# Fitting a minibinder to jhp_0762 from Helicobacter pylori

The surface our binder covered combined a helical stretch, where hydrophobic side chains lay among lysines and an arginine, with a nearby strand and a tail ending in phenylalanine. It belonged to the UPF0102 protein jhp_0762 from Helicobacter pylori, and the binder was a helical miniprotein of 74 residues.

The target: MRFLNNKHREKGLKAEEEACGFLKTLGFEMIERNFFSQFGEIDIIALKKGVLHFIEVKSGENFDPIYAITPSKLKKMIKTIRCYLSQKDPNSDFCIDALIVKNGKFELLENITF

The starting binder: SRDFFFANLIKEEAPADSPYLIAIIALYSELDAEDDEARRAEIFAKIRVQIQKLIDSGKAPGLDFLAPFLPKMR

Predicted complex (target, then binder):
């Protein structure tokens, strides 16, 4: 998801940095942020217990989190993951997570594909 | 509650009368009701098998991109 101006970009970058701090408290090793491909982007890539987690950060103040990642977005994420794995780590097991930011609090929804 | 993100993607790409889609939907209902991690993993493995069968049928080409990654998805 692209930021439209500097104020929104700065707020998004701060939120992602806070998200990384939260994930570290859960035992994640941060691998990379803001990986881009021609299909889309992955906000956070992190490692935990030998599994790569591809994490989408969403602010969900007033909506059901189930609508935070649409089928279209999930398809783009998976294609971008394909690019990442083929370039950097073709043999890793992986999962897809959503990190919901609501009222300054974080909730990690691990493995949203299942 | 568990999310239906991946199931929604599969539903969008598969024929509504596909026996594989019907099986996948039923398996997601089982998964949503299951709290035990070992049993959830067993249900997930069954979902992966059905997705592969759906892809192999040729009737959901929008899912073909998944085939190389299904074995690696946890």
């Amino acid at each position: 998801m692209r930021f439209l101006n500097n104020k929104h970009r700065e707020k998004g970058l701060k939120a992602e940095e806070e998200a990384c701090g939260f994930l570290k408290t859960l035992g994640f090793e941060m691998i990379e942020r803001n990986f881009f491909s021609q299909f889309g982007e992955i906000d956070i890539i992190a490692l935990k217990k030998g599994v790569l987690h591809f994490i989408e950060v969403k602010s969900g103040e007033n909506f059901d989190p189930i609508y935070a990642i649409t089928p279209s977005k999930l398809k783009k994420m998976i294609k971008t993951i394909r690019c990442y794995l083929s370039q950097k780590d073709p043999n890793s097991d992986f999962c897809i997570d959503a990190l919901i930011v609501k009222n300054g609090k974080f909730e990690l929804l691990e493995n949203i594909t299942f | 509650s568990r999310d239906f993100f991946f199931a929604n993607l599969i539903k969008e790409e598969a024929p509504a009368d596909s026996p594989y889609l019907i099986a996948i939907i039923a398996l997601y209902s089982e998964l949503d009701a299951e709290d035990d991690e070992a049993r959830r993993a067993e249900i997930f493995a069954k979902i992966r098998v059905q997705i592969q069968k759906l892809i192999d049928s040729g009737k959901a080409p929008g899912l073909d991109f998944l085939a190389p990654f299904l074995p690696k998805m946890r």

Every structure here, and every gain, loss or tie, was computed rather than measured. In each round, swaps were made in the parent sequence, the best design up to that point, and judged against it.

## Round 1: F6T/R74N

The binder's F6, in helix 1, touched target I78, T113 and F114. Its terminal R74 formed a salt bridge with target D93 and backbone hydrogen bonds with F94 and N111. Swapping both was predicted to weaken binding. No reliable bound arrangement emerged, so either loss could have been responsible.

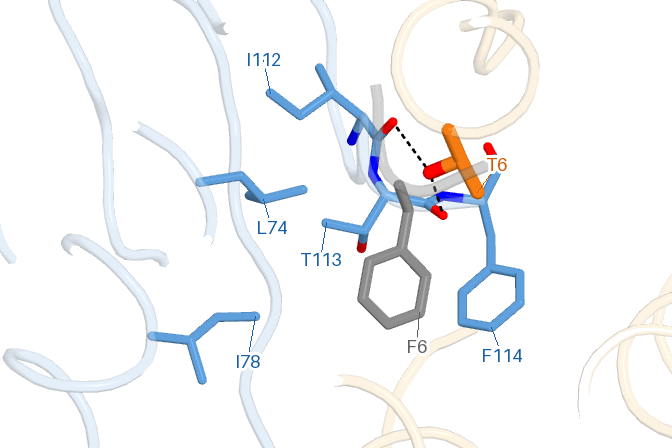
F6T near target I78, T113 and F114, with the old side chain gray, the new one orange and target residues blue. These views use one predicted model apiece and draw its polar contacts as dashes; the discussion ignores those that don't recur across predictions.

## Round 2: D3T

D3, in the binder's opening loop, only grazed target P65, I66, L109 and I112. With threonine, computed binding stayed about level. T3 settled against target I66, and binder F4 against target F114, apparently adding little.

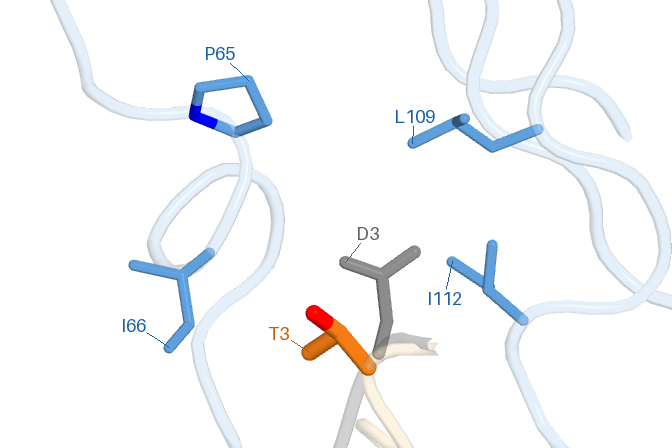
D3T beside target P65, I66, L109 and I112.

## Round 3: I47F/R48P

In binder helix 3, I47 rested on target F114, while R48 brushed it. The double swap ranked lower, and the complex could not be modelled with confidence. Proline may have disrupted the helix, or phenylalanine may have crowded the target's tail.

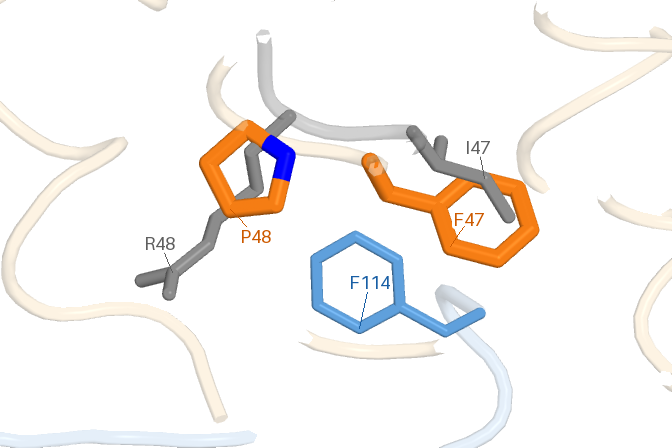
I47F/R48P beside target F114.

## Round 4: F5L

F5, in binder helix 1, lay against target P65, I66, I69 and I112. Leucine ranked about the same. It let go of P65, while binder F6 gained a backbone hydrogen bond with target T113. The ring at position 5 seemed dispensable.

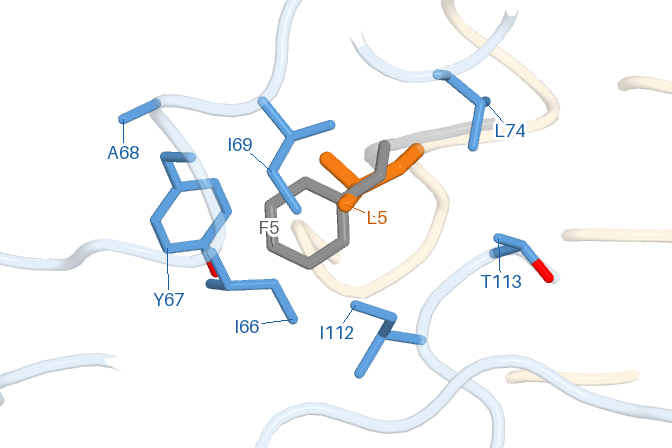
F5L among target I66, I69, I112 and T113.

## Round 5: F65W

In binder helix 4, F65 sat among target K75, I78 and K79. Tryptophan made a poorer predicted binder, with no dependable placement on the target. Perhaps its double ring was too bulky for the space between the lysines.

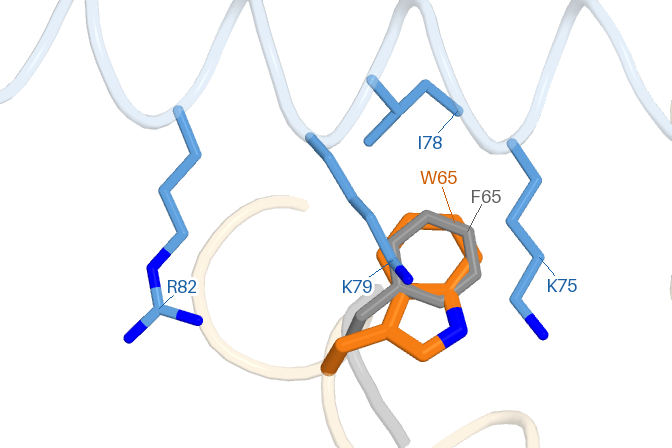
F65W with target K75, I78, K79 and R82.

## Round 6: F69I

A turn further along, binder F69 touched target R82, L85 and F94. With isoleucine, computed binding went up sharply, and this variant replaced the start as the parent sequence.

The new side chain traded target L85 for I78. Target R82 gained a backbone hydrogen bond from binder F65 and contact with binder P68. Binder K72 bonded to the backbone of target P90, although binder F6 lost target F114. The smaller, branched side chain probably let helix 4 seat more closely.

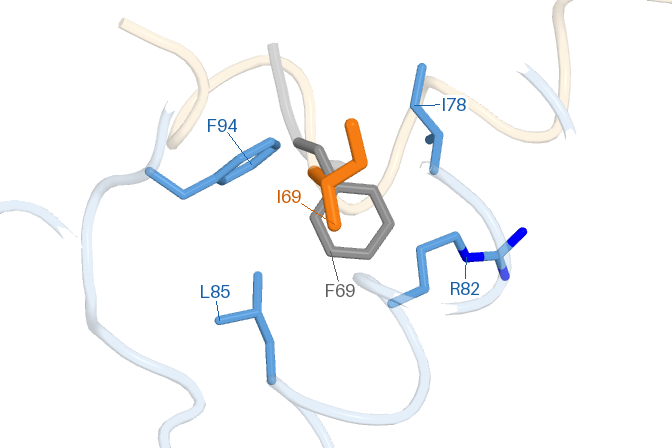
F69I among target I78, R82, L85 and F94.

## Round 7: F6L

Binder F6 now lay against target L74 and T113. Leucine left predicted binding essentially unchanged. It kept both contacts, though binder R74 slipped off target V51, suggesting that a nonaromatic hydrophobic residue could serve here.

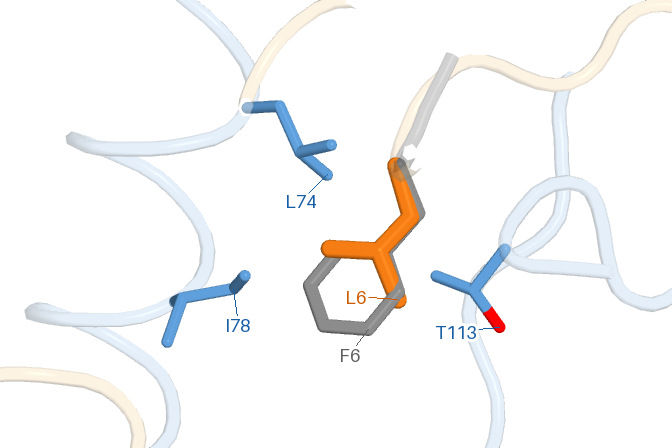
F6L near target L74, I78 and T113.

## Round 8: F6L/G62E

The same swap, facing target L74 and T113, was paired with one at G62 in binder helix 4, which skimmed target K75. The pair ranked level with the parent sequence and was not kept. L6 preserved the packing, and E62 formed a salt bridge with K75. Exposed charge pairs often yield little because water competes for them, which may have applied here.

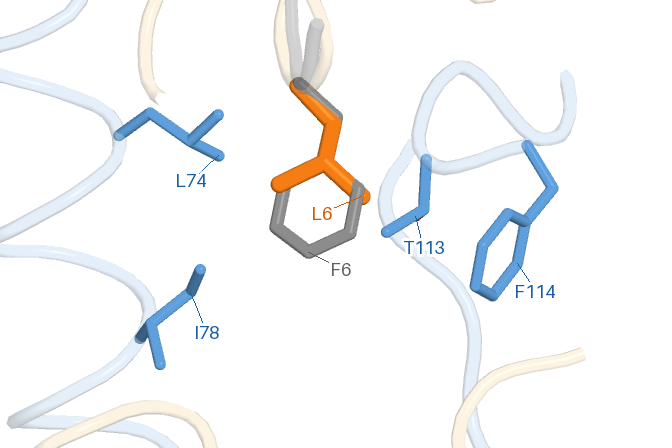
F6L with target L74, I78, T113 and F114.

## Round 9: F5A

Alanine replaced binder F5, whose ring had been touching target I66 and I112. The variant was predicted to bind better and was carried forward. A5 only grazed target I69, P71 and L74, and binder D3 lost target I66. Those thinner contacts did not explain the gain, though relief of crowding was one possibility.

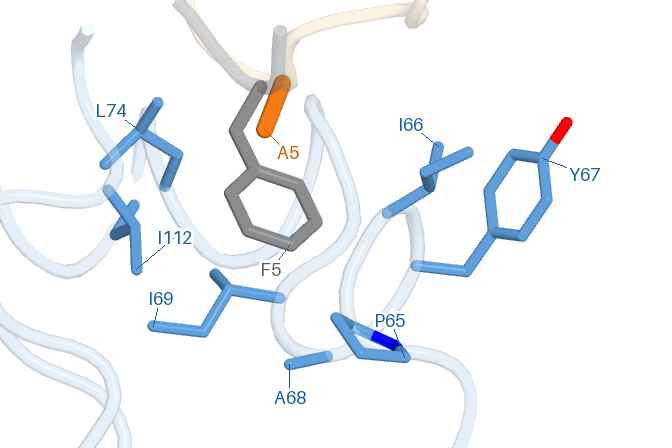
F5A near target I66, I69, L74 and I112.

## Round 10: F6I/R40H

Binder F6 touched target L74, I78 and T113, and R40, in binder helix 3, leaned on target F114. With both swapped, computed binding went down.

I6 lost I78, and H40 made no lasting contact. Binder residues 5 and 6 gained backbone hydrogen bonds with target T113, but binder Y28 lost its bond there and binder L31 left F114. A looser hold on the target's tail may have been the cost.

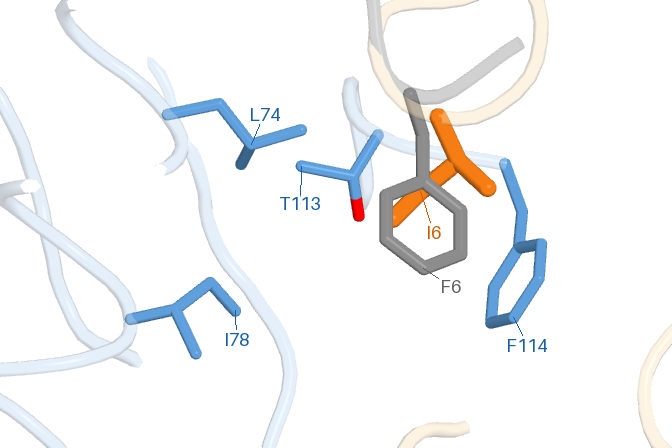
F6I beside target L74, I78, T113 and F114.

## Round 11: L9D/L31W

L9, in binder helix 1, nestled among target P71, L74 and K75, while L31, in binder helix 2, met target F114. This pair was predicted to bind far worse, and no trustworthy complex emerged. Burying a charge at position 9 or overfilling position 31 could each have done the damage.

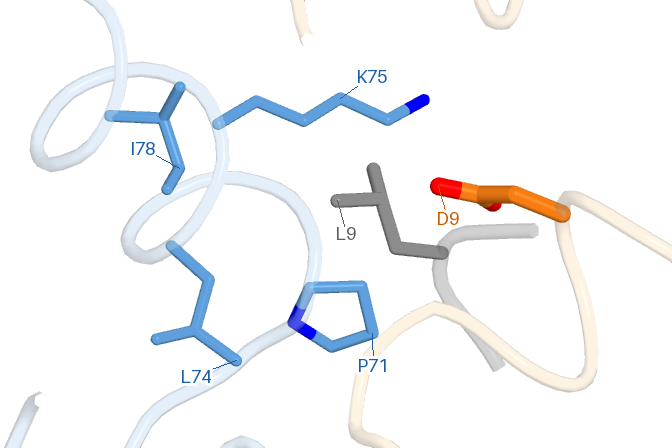
L9D among target P71, L74, K75 and I78.

## Round 12: L9F/F65D

Binder L9, in that same patch, was swapped along with F65, which touched target K75, I78 and K79 and bonded to R82 through its backbone. The ranking hardly moved.

F9 added target I78, while binder F6 and I69 lost it. D65 kept K79 and formed a salt bridge with R82, and binder I69 and M73 reached target L85 and T113, respectively. Gains and losses may have cancelled.

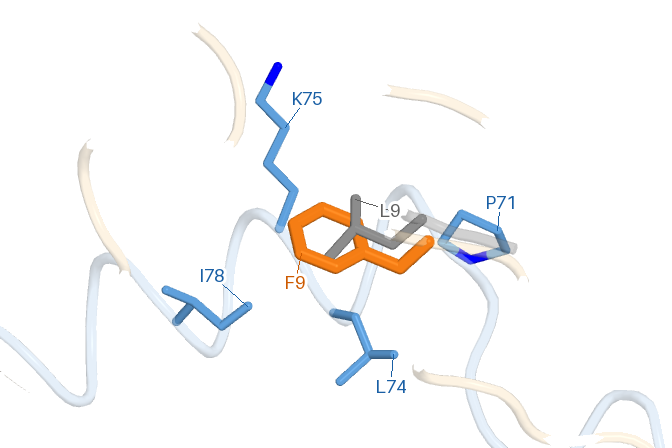
L9F with target P71, L74, K75 and I78.

## Round 13: Y28H/F65E

Y28, in binder helix 2, hydrogen-bonded to the backbone of target T113 and touched F114, while binder F65 still lay along the target helix. Together the swaps made a poorer predicted binder.

H28 lost steady contact, although binder I47 and I51 reached F114 and binder F6 reached target I96. E65 made the same contacts as D65 had, which cast suspicion on losing the tyrosine, but that swap was never tested alone.

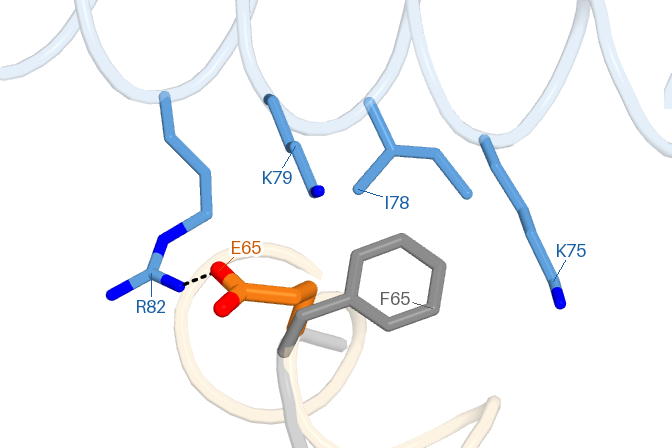
F65E near target K75, I78, K79 and R82.

## Round 14: R48K/F65Y

Binder R48 had no persistent target partner, whereas F65 engaged target K75, I78, K79 and R82. These conservative swaps were predicted to strengthen binding, and both entered the parent sequence. K48 remained unengaged and Y65 kept the same partners, so the contacts offered no explanation.

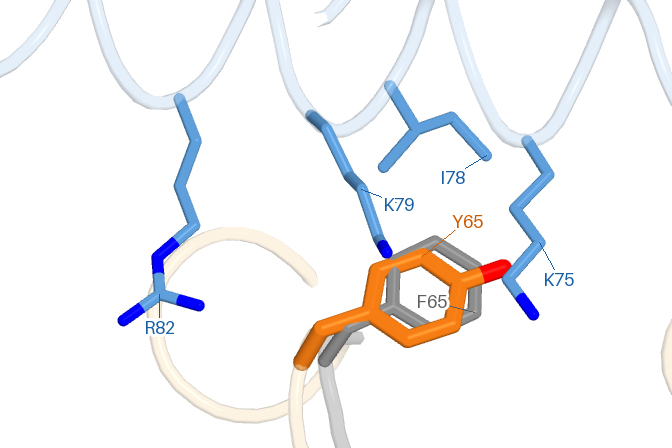
F65Y among target K75, I78, K79 and R82.

## Round 15: E12L

E12, in binder helix 1, made only glancing contact with target P71. Leucine was predicted to bind about equally well. It found no steady partner, as might be expected at the rim of an interface.

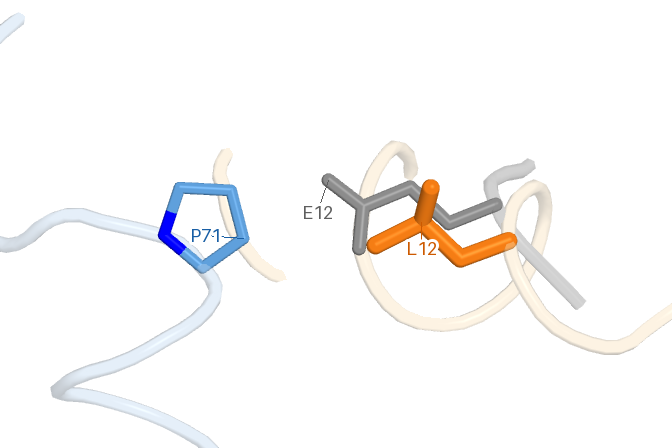
E12L beside target P71.

## Round 16: F4I/F44I

The binder's F4, in the opening loop, and F44, in helix 3, both pressed on target F114. The isoleucine pair ranked higher and was kept.

I44 held on to F114, while I4 merely brushed target I112 and T113. Binder F6 and I47 gained packing with F114 as R40 lost it, and binder M73 reached T113. Removing the rings may have let the tail settle among the binder's helices, though neither swap could be credited alone.

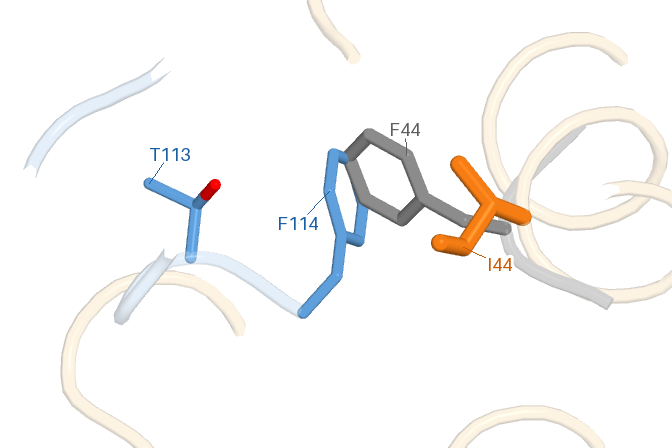
F44I beside target T113 and F114.

## Round 17: A5V/F6W

Binder A5 touched target P71, and binder F6 spanned target L74, I78, T113 and F114. Enlarging both was predicted to weaken binding. V5 added target I69, T70 and L74, while W6 lost F114. The extra bulk plausibly disturbed the fit of helix 1 despite the added contacts.

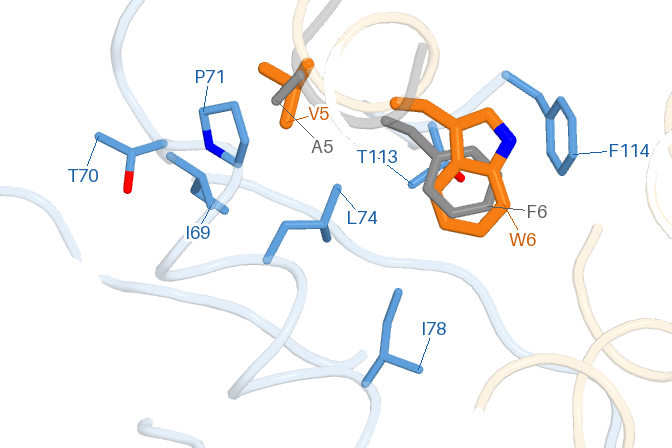
A5V/F6W near target P71, L74, I78, T113 and F114.

## Round 18: L9F

Binder L9, now against target L74 and K75, was swapped on its own. The variant ranked lower. F9 kept K75 but exchanged L74 for target P71, perhaps sitting less deeply. The same swap had been part of a tie in round 12, so its effect may have depended on its neighbours.

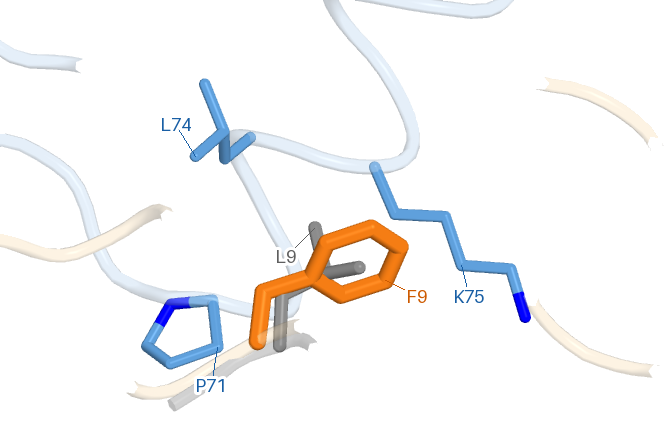
L9F beside target P71, L74 and K75.

## What this target wanted from a binder

The best design came from round 16. It carried F4I/F5A/F44I/R48K/F65Y/F69I, had a confidently modelled interface and was predicted to bind far better than the start.

Its sequence: SRDIAFANLIKEEAPADSPYLIAIIALYSELDAEDDEARRAEIIAKIKVQIQKLIDSGKAPGLDYLAPILPKMR

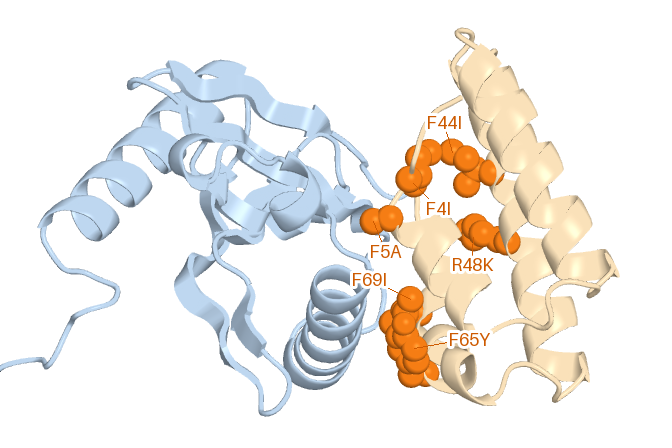
The whole final complex, with the target pale blue, the binder pale orange and side chains that differ from the start as orange spheres.

Along the target's helix, the predictions favored hydrophobic side chains of measured size. The clearest case was isoleucine at binder position 69, against target I78, R82 and F94. They also favored alanine at binder position 5, phenylalanine or leucine at 6, and leucine at 9. Tyrosine suited position 65, though it was only tested with R48K.

Around target F114, they favored a cradle of binder F6, Y28, L31, I44, I47 and M73, with Y28 bonded to the backbone of target T113. At the strand, binder K72 and R74 made backbone hydrogen bonds with target F94, and R74 paired with target D93, although neither position was probed alone.

What the predictions disfavored most often was added bulk: tryptophan at binder position 65 and, in the last parent sequence, phenylalanine at 9. Paired swaps raised less certain warnings against larger rings at 6, 31 or 47, β-branching at 6, charge at 9, proline in helix 3, and giving up Y28 or R74.